Student: The target is a bacterial tail assembly chaperone, possibly a single domain of it.

Target sequence: MDLNELVVTDAELNVVDSGAWVAPDNAGDLELFVCGMGSKEVRKAAQAKQAAMRAKNRGKELTDEQNHKNGEELLYEVVLKDWRGLKQDGKDVPYSKEKAKELITSRNFKRFSELVFECASKIDGDAKAFVEAATKN

Starting nanobody: DVQLVESGGGLVQAGGSLRLSCAASGFTFSDYSMYWGRQAPGKGREWVSGIRYWDGSTYYADSVKGRFTISRDNAKNTLYLQMNNLKPEDTALYYCARRSDEPGFELYWGQGTQVTVSS

Modelled complex:
């Protein structure tokens, strides 16, 4: 066996960090370009948001509303990086960070954030993200 | 308070089947997507399956596709995982979960139910 057949490239090891195009099940032609929920970029951004907010709270725990805002920001700033095949009224909706923010933060588009979560989970999302939510039980 | 209580775990021979249940309370069950995750010895937690609240469609990790089936009974506030053709590598603590009303990474989940598959 050649050792080169056993090599896993840095890109393969970092698919969670790099992202990939993912189609949610039963969503027509929609594809989302997402990184994993446990990606280095998400973890770094989450830590920075928590540190900044704790400084503002003078060391106290983040409120539920603050945690909600941080989570939405992580989804549209970091996790969701592009899409294709999204339409509204028969017209293509091109990706932008502004549109991603609108879709993820709007109650009328609540189902969109679920599809972002689904797609990030499919690209071998880090189980550590589930652990962070468990502390609420 | 949101509560999720898993049951149905146990010891089973390879090739066997188990059905896990998750009793949910403290929220309107039918309004939420639900999930199963697991944690095997020596591994981190991994996502196993999900079921969408709006149309009941399901999705699975590649490692369980074709062997596991997620389902729900909204009248009984209960989530299920039917596990068929079990393998030793399916040995894990299994958790059901619900997304928080809050940000997209947060989950409520229970204490888990142990599944052990002997060879």
């Amino acid at each position: 066996m050649d050792l080169n057949e056993l090599v896993v490239t840095d890109a393969e090891l970092n698919v969670v960090d790099s992202g990939a195009w993912v189609a949610p099940d039963n969503a027509g032609d929609l594809e989302l370009f997402v990184c994993g929920m446990g990606s280095k970029e998400v973890r770094k951004a989450a830590q920075a948001k928590q540190a900044a907010m704790r400084a503002k709270n003078r060391g106290k725990e983040l409120t539920d509303e603050q945690n909600h805002k941080n989570g939405e920001e992580l989804l549209y700033e970091v996790v969701l990086k592009d899409w294709r095949g999204l339409k509204q009224d028969g017209k293509d909706v091109p990706y932008s960070k502004e549109k991603a923010k609108e879709l993820i933060t709007s109650r009328n588009f609540k189902r969109f954030s679920e599809l972002v979560f689904e797609c990030a989970s499919k690209i071998d999302g880090d189980a550590k993200a589930f652990v962070e939510a468990a502390t609420k039980n | 308070d949101v509560q999720l209580v898993e049951s149905g775990g146990g010891l089973v021979q390879a090739g066997g089947s188990l059905r896990l249940s998750c009793a949910a309370s403290g929220f309107t069950f039918s309004d939420y997507s639900m999930y199963w995750g697991r944690q095997a010895p020596g591994k981190g937690r991994e996502w196993v399956s999900g079921i969408r609240y709006w149309d009941g469609s399901t999705y699975y990790a590649d490692s369980v596709k074709g062997r596991f089936t997620i389902s729900r009974d909204n009248a009984k506030n209960t989530l299920y995982l039917q596990m068929n053709n079990l393998k030793p590598e399916d040995t894990a603590l299994y958790y059901c979960a619900r997304r928080s009303d809050e940000p997209g990474f947060e989950l409520y989940w229970g204490q888990g139910t142990q599944v052990t598959v002997s060879s």

Tutor: All the structures and binding outcomes here are computational estimates, and none has been measured.

Student: Numbering each chain sequentially, if I introduce S100G and Y108I into the nanobody, does binding go down?

Tutor: Yes, it is predicted to drop, so the start remains our reference, the best design so far. In CDR3, Y108 rests against target K136, while S100 has no steady partner. Isoleucine may cover the lysine poorly, or glycine may loosen the loop, but the variant has no reliable pose to show which.

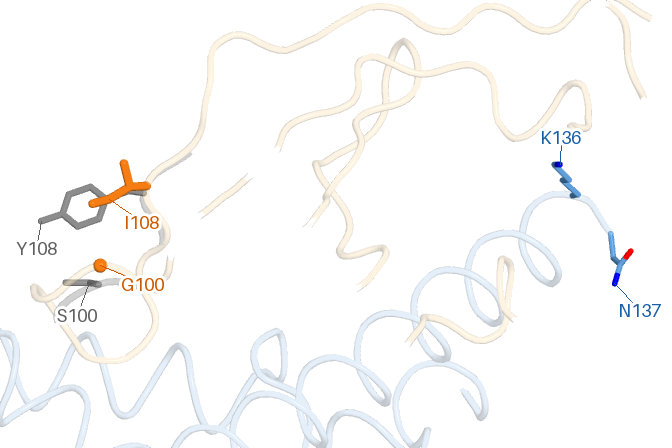
S100G and Y108I near target K136 and N137, with old side chains gray, new ones orange and target residues blue. Only one of the repeated predictions is pictured each time, with dashes for its possible hydrogen bonds; some don't hold up in repeat predictions, and the text doesn't count them.

Student: Would E102G with E106S be a gain or a loss?

Tutor: Neither, by prediction, and the reference stays. These CDR3 glutamates lie against target H68 and A133, respectively. The new contacts are uncertain, but neither acidic side chain seems essential.

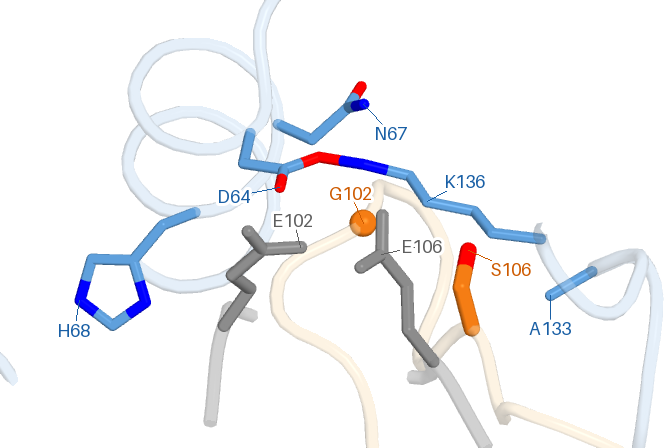
E102G and E106S near target H68, A133 and K136.

Student: Consider S33K with R52H. Does this step raise, lower or preserve binding?

Tutor: It lowers predicted binding, so neither swap stays. In CDR2, R52 makes a salt bridge with target E118 and a hydrogen bond to the target's D25 backbone. Histidine, shorter and mostly neutral, probably cannot do both. In CDR1, S33 only grazes target E114, and without a trustworthy pose the lysine's effect is unclear.

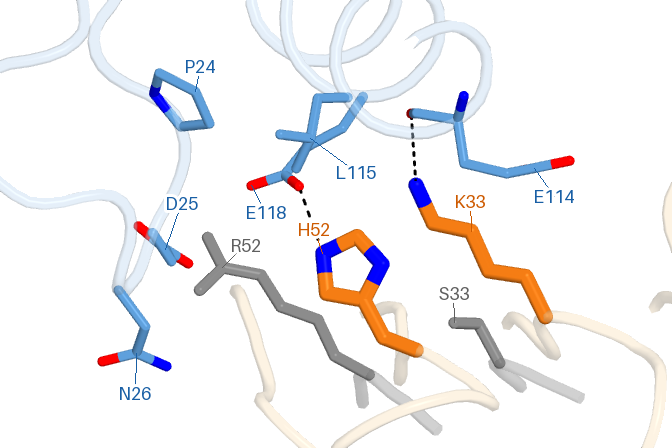
S33K and R52H near target D25, E114 and E118.

Student: Is binding lost with S33N and P103G?

Tutor: No, a large gain is predicted, making this the reference. N33 now hydrogen-bonds to target E114. In CDR3, P103 skims target H68 and E72, whereas G103 skims G71, perhaps letting the loop settle against that helix. The framework shifts too, with R45 gaining a backbone hydrogen bond to target V131. Neither swap can take sole credit.

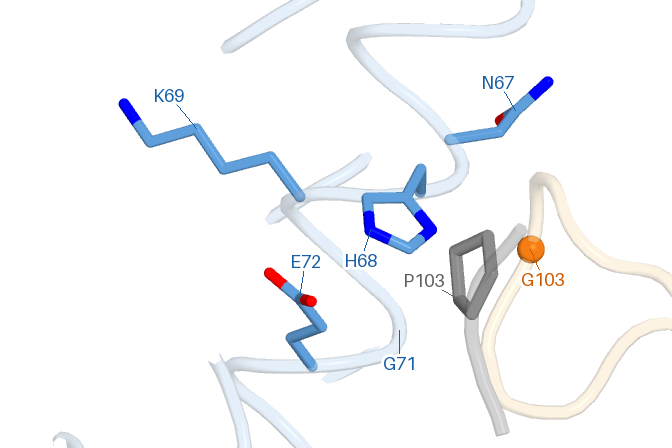
P103G beside target H68, G71 and E72.

Student: Would the variant with T58R and L107W bind less well than the reference?

Tutor: Yes, far less well in the model, so we drop it. In CDR3, L107 fits against target F117 and A133, and its backbone bonds to A134 and K136. T58, in CDR2, hardly reaches target D25. A bulky tryptophan might disrupt the backbone pairing, though no dependable pose confirms that.

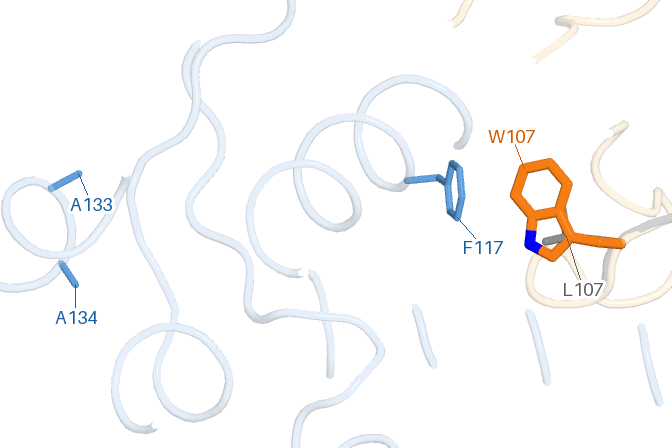
L107W beside target F117, A133 and A134.

Student: So if I introduce Y53F and E102M, does binding go down?

Tutor: No, predicted binding holds steady, and we keep the reference. Y53 in CDR2 brushes target K110 and R111, while phenylalanine sits more firmly on K110. At binder position 102, a backbone hydrogen bond to target H68 gives way to packing on that residue. These small trades may cancel or simply matter little.

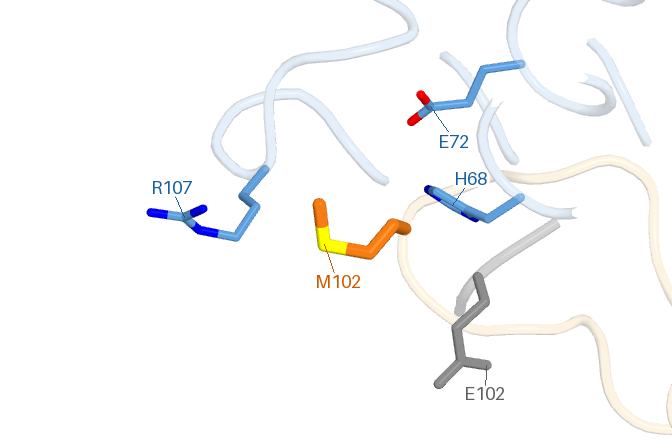
E102M near target H68 and E72, with the old binder overlaid on the new pose.

Student: Would S57H be a gain or a loss?

Tutor: A predicted loss, so serine stays. S57 in CDR2 hydrogen-bonds to target N26, while histidine only grazes D25. Binder D55 picks up a bond to N26, but framework W47 loses contact with target M37 and F117. The larger ring may fit poorly beside this target loop and nudge the binder.

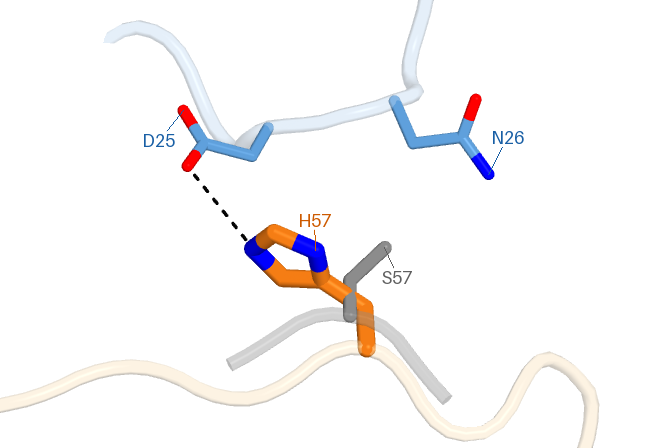
S57H beside target D25 and N26.

Student: Consider L107V. Does it raise, lower or preserve binding?

Tutor: It raises predicted binding and joins the reference. Valine gives up target F117 but keeps A133 and the backbone bonds to A134 and K136. Framework R45 and W109 gain packing against target V131, suggesting that a smaller side chain lets this stretch sit closer. Valine also suits an extended backbone.

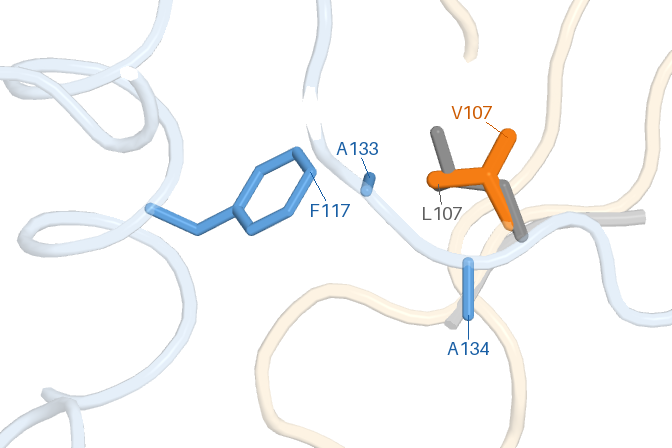
L107V beside target F117, A133 and A134.

Student: Is binding lost with R52N and G104F?

Tutor: Yes, predicted binding declines sharply, and the reference stands. Asparagine lacks the charge and reach that R52 uses at target E118. G104 in CDR3 lightly touches target G71, E72, L75 and F117, where a phenyl ring may not fit. Either could hurt, and the variant cannot be placed reliably.

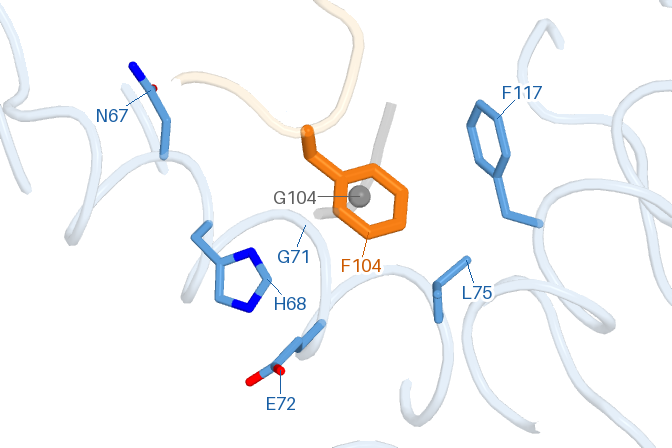
G104F among target G71, E72, L75 and F117.

Student: Would the variant with W54D and F105Y bind less well than the reference?

Tutor: Yes, it is expected to bind far less well, so we discard it. W54 in CDR2 covers target R111, E114 and L115, while F105 in CDR3 nestles among target M37, V42, L74, L75 and V79. The new pose is uncertain, but aspartate would plausibly lose packing and repel E114, and tyrosine would bring a hydroxyl into a greasy pocket.

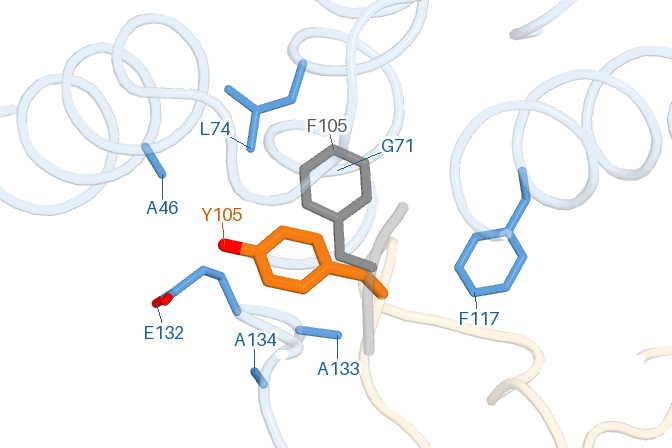
F105Y near target L74, F117 and A133, with the variant overlaid on the earlier pose.

Student: If I introduce N33R and R99K, does binding go down?

Tutor: Yes, it drops steeply in the prediction, so neither is kept. R33 forms a salt bridge with target E114, where asparagine has a hydrogen bond. In CDR3, K99 still touches target F117 but loses arginine's salt bridge to E114 and hydrogen bond to S113. The new bridge apparently cannot replace that network, or R33 carries its own cost.

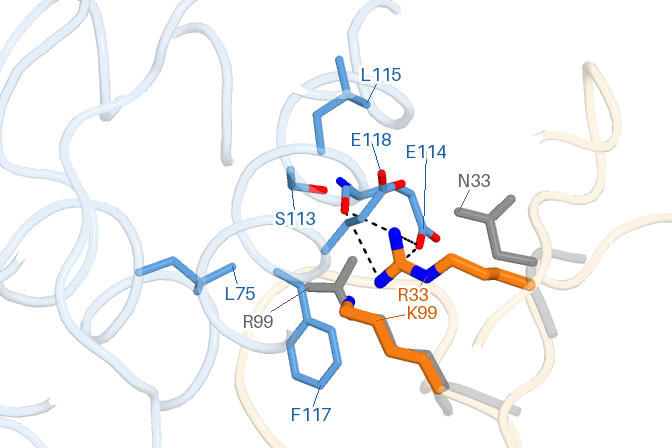
N33R and R99K near target S113, E114 and F117.

Student: Would R52K with G103S be a gain or a loss?

Tutor: A large predicted loss, leaving the reference unchanged. Lysine keeps arginine's contacts with target D25, L115 and E118. Serine brushes target N67, G71 and E72 as well as H68, which glycine already skims. Some contacts vanish elsewhere, including binder S57's bond to target N26, but the contacts do not readily explain so large a drop.

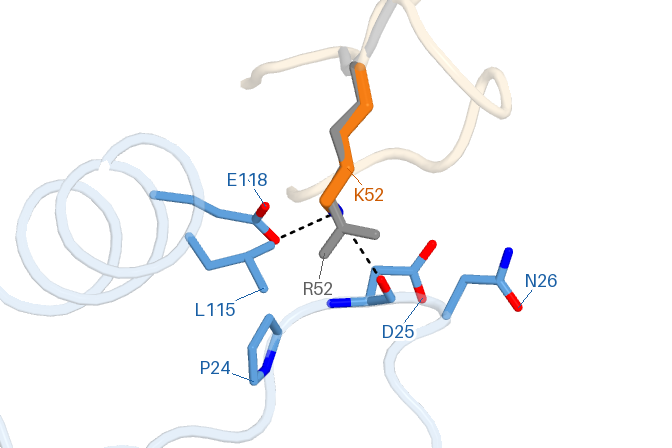
R52K beside target D25, L115 and E118.

Student: Consider R52W with W54E. Does that raise, lower or preserve binding?

Tutor: It greatly lowers computed binding, so we keep the reference. No convincing pose emerges, but tryptophan cannot replace R52's salt bridge to target E118. Glutamate removes W54's broad ring and probably puts negative charge near target E114.

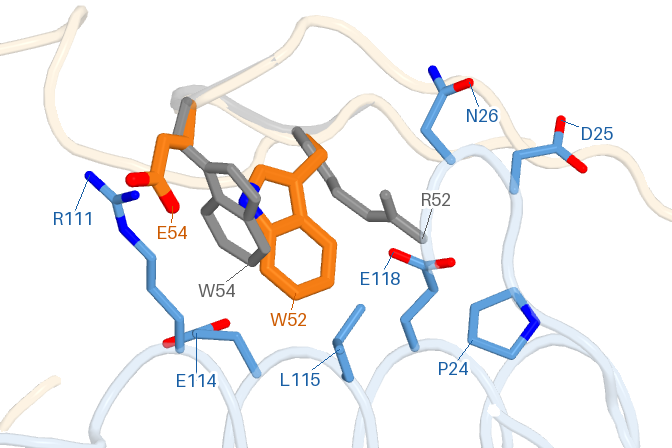
R52W and W54E near target E114, L115 and E118, with the variant overlaid on the earlier pose.

Student: Is binding lost with N33Y and S57G?

Tutor: No, a gain is predicted, and both swaps enter the reference. Y33 trades asparagine's bond to target E114 for packing on E114 and E118, plus a hydrogen bond to E118. G57 loses the bond to target N26 and only brushes that loop. Tyrosine's reach may outweigh this, and glycine avoids histidine's bulk, but their effects are not separated.

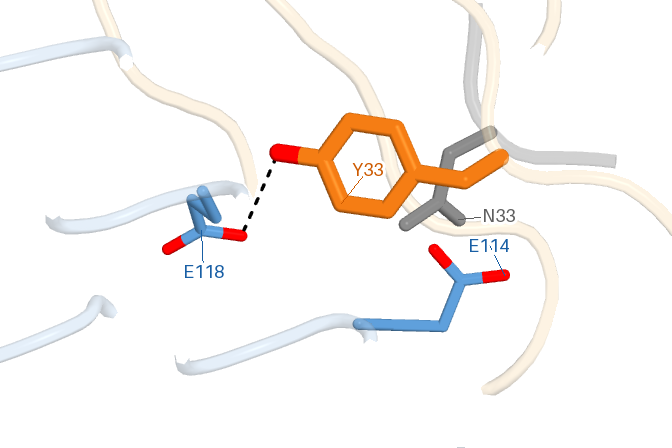
N33Y beside target E114 and E118.

Student: Would the variant with T58K and Y59R bind less well than the reference?

Tutor: Yes, far less well by prediction, so neither stays. Binder residue 58 just grazes target D25 either way. Y59 in CDR2 lies across target E118, S121 and K122, while arginine loses S121 and puts positive charge near K122. Binder Y33 also loses its bond to E118. Repulsion from K122 is a plausible contributor.

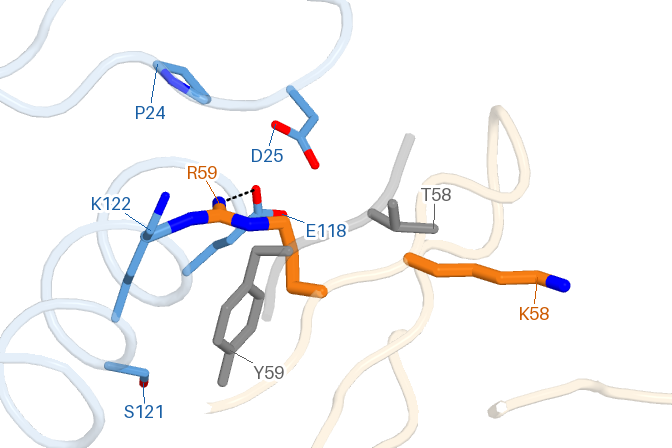
T58K and Y59R near target D25, E118, S121 and K122.

Student: Which design ranks highest overall?

Tutor: The one carrying S33Y, S57G, P103G and L107V, which is predicted to bind far better than the start.

Final nanobody: DVQLVESGGGLVQAGGSLRLSCAASGFTFSDYYMYWGRQAPGKGREWVSGIRYWDGGTYYADSVKGRFTISRDNAKNTLYLQMNNLKPEDTALYYCARRSDEGGFEVYWGQGTQVTVSS

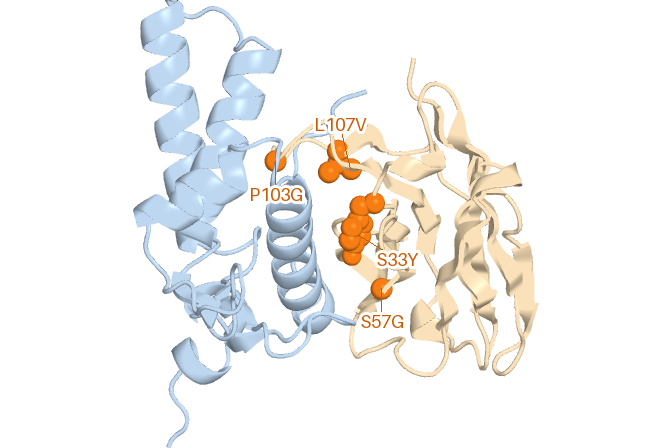
The final complex, with the target pale blue, the binder pale orange and side chains that differ from the start as orange spheres.

Student: What does this target want from a binder?

Tutor: The predictions favor arginines at binder positions 52 and 99, paired with target E118 and E114, and aromatic rings at 33, 54 and 59 along the same target helix. In CDR3, they favor phenylalanine at 105 in the hydrophobic pocket, glycines at 103 and 104, and a compact valine at 107, where the backbone pairs with the target's tail. They disfavor histidine at 57, acids at 54, positive charge at 59 and large rings at 104 or 107. Only S57H and L107V appear alone, so the other preferences are inferred from paired swaps.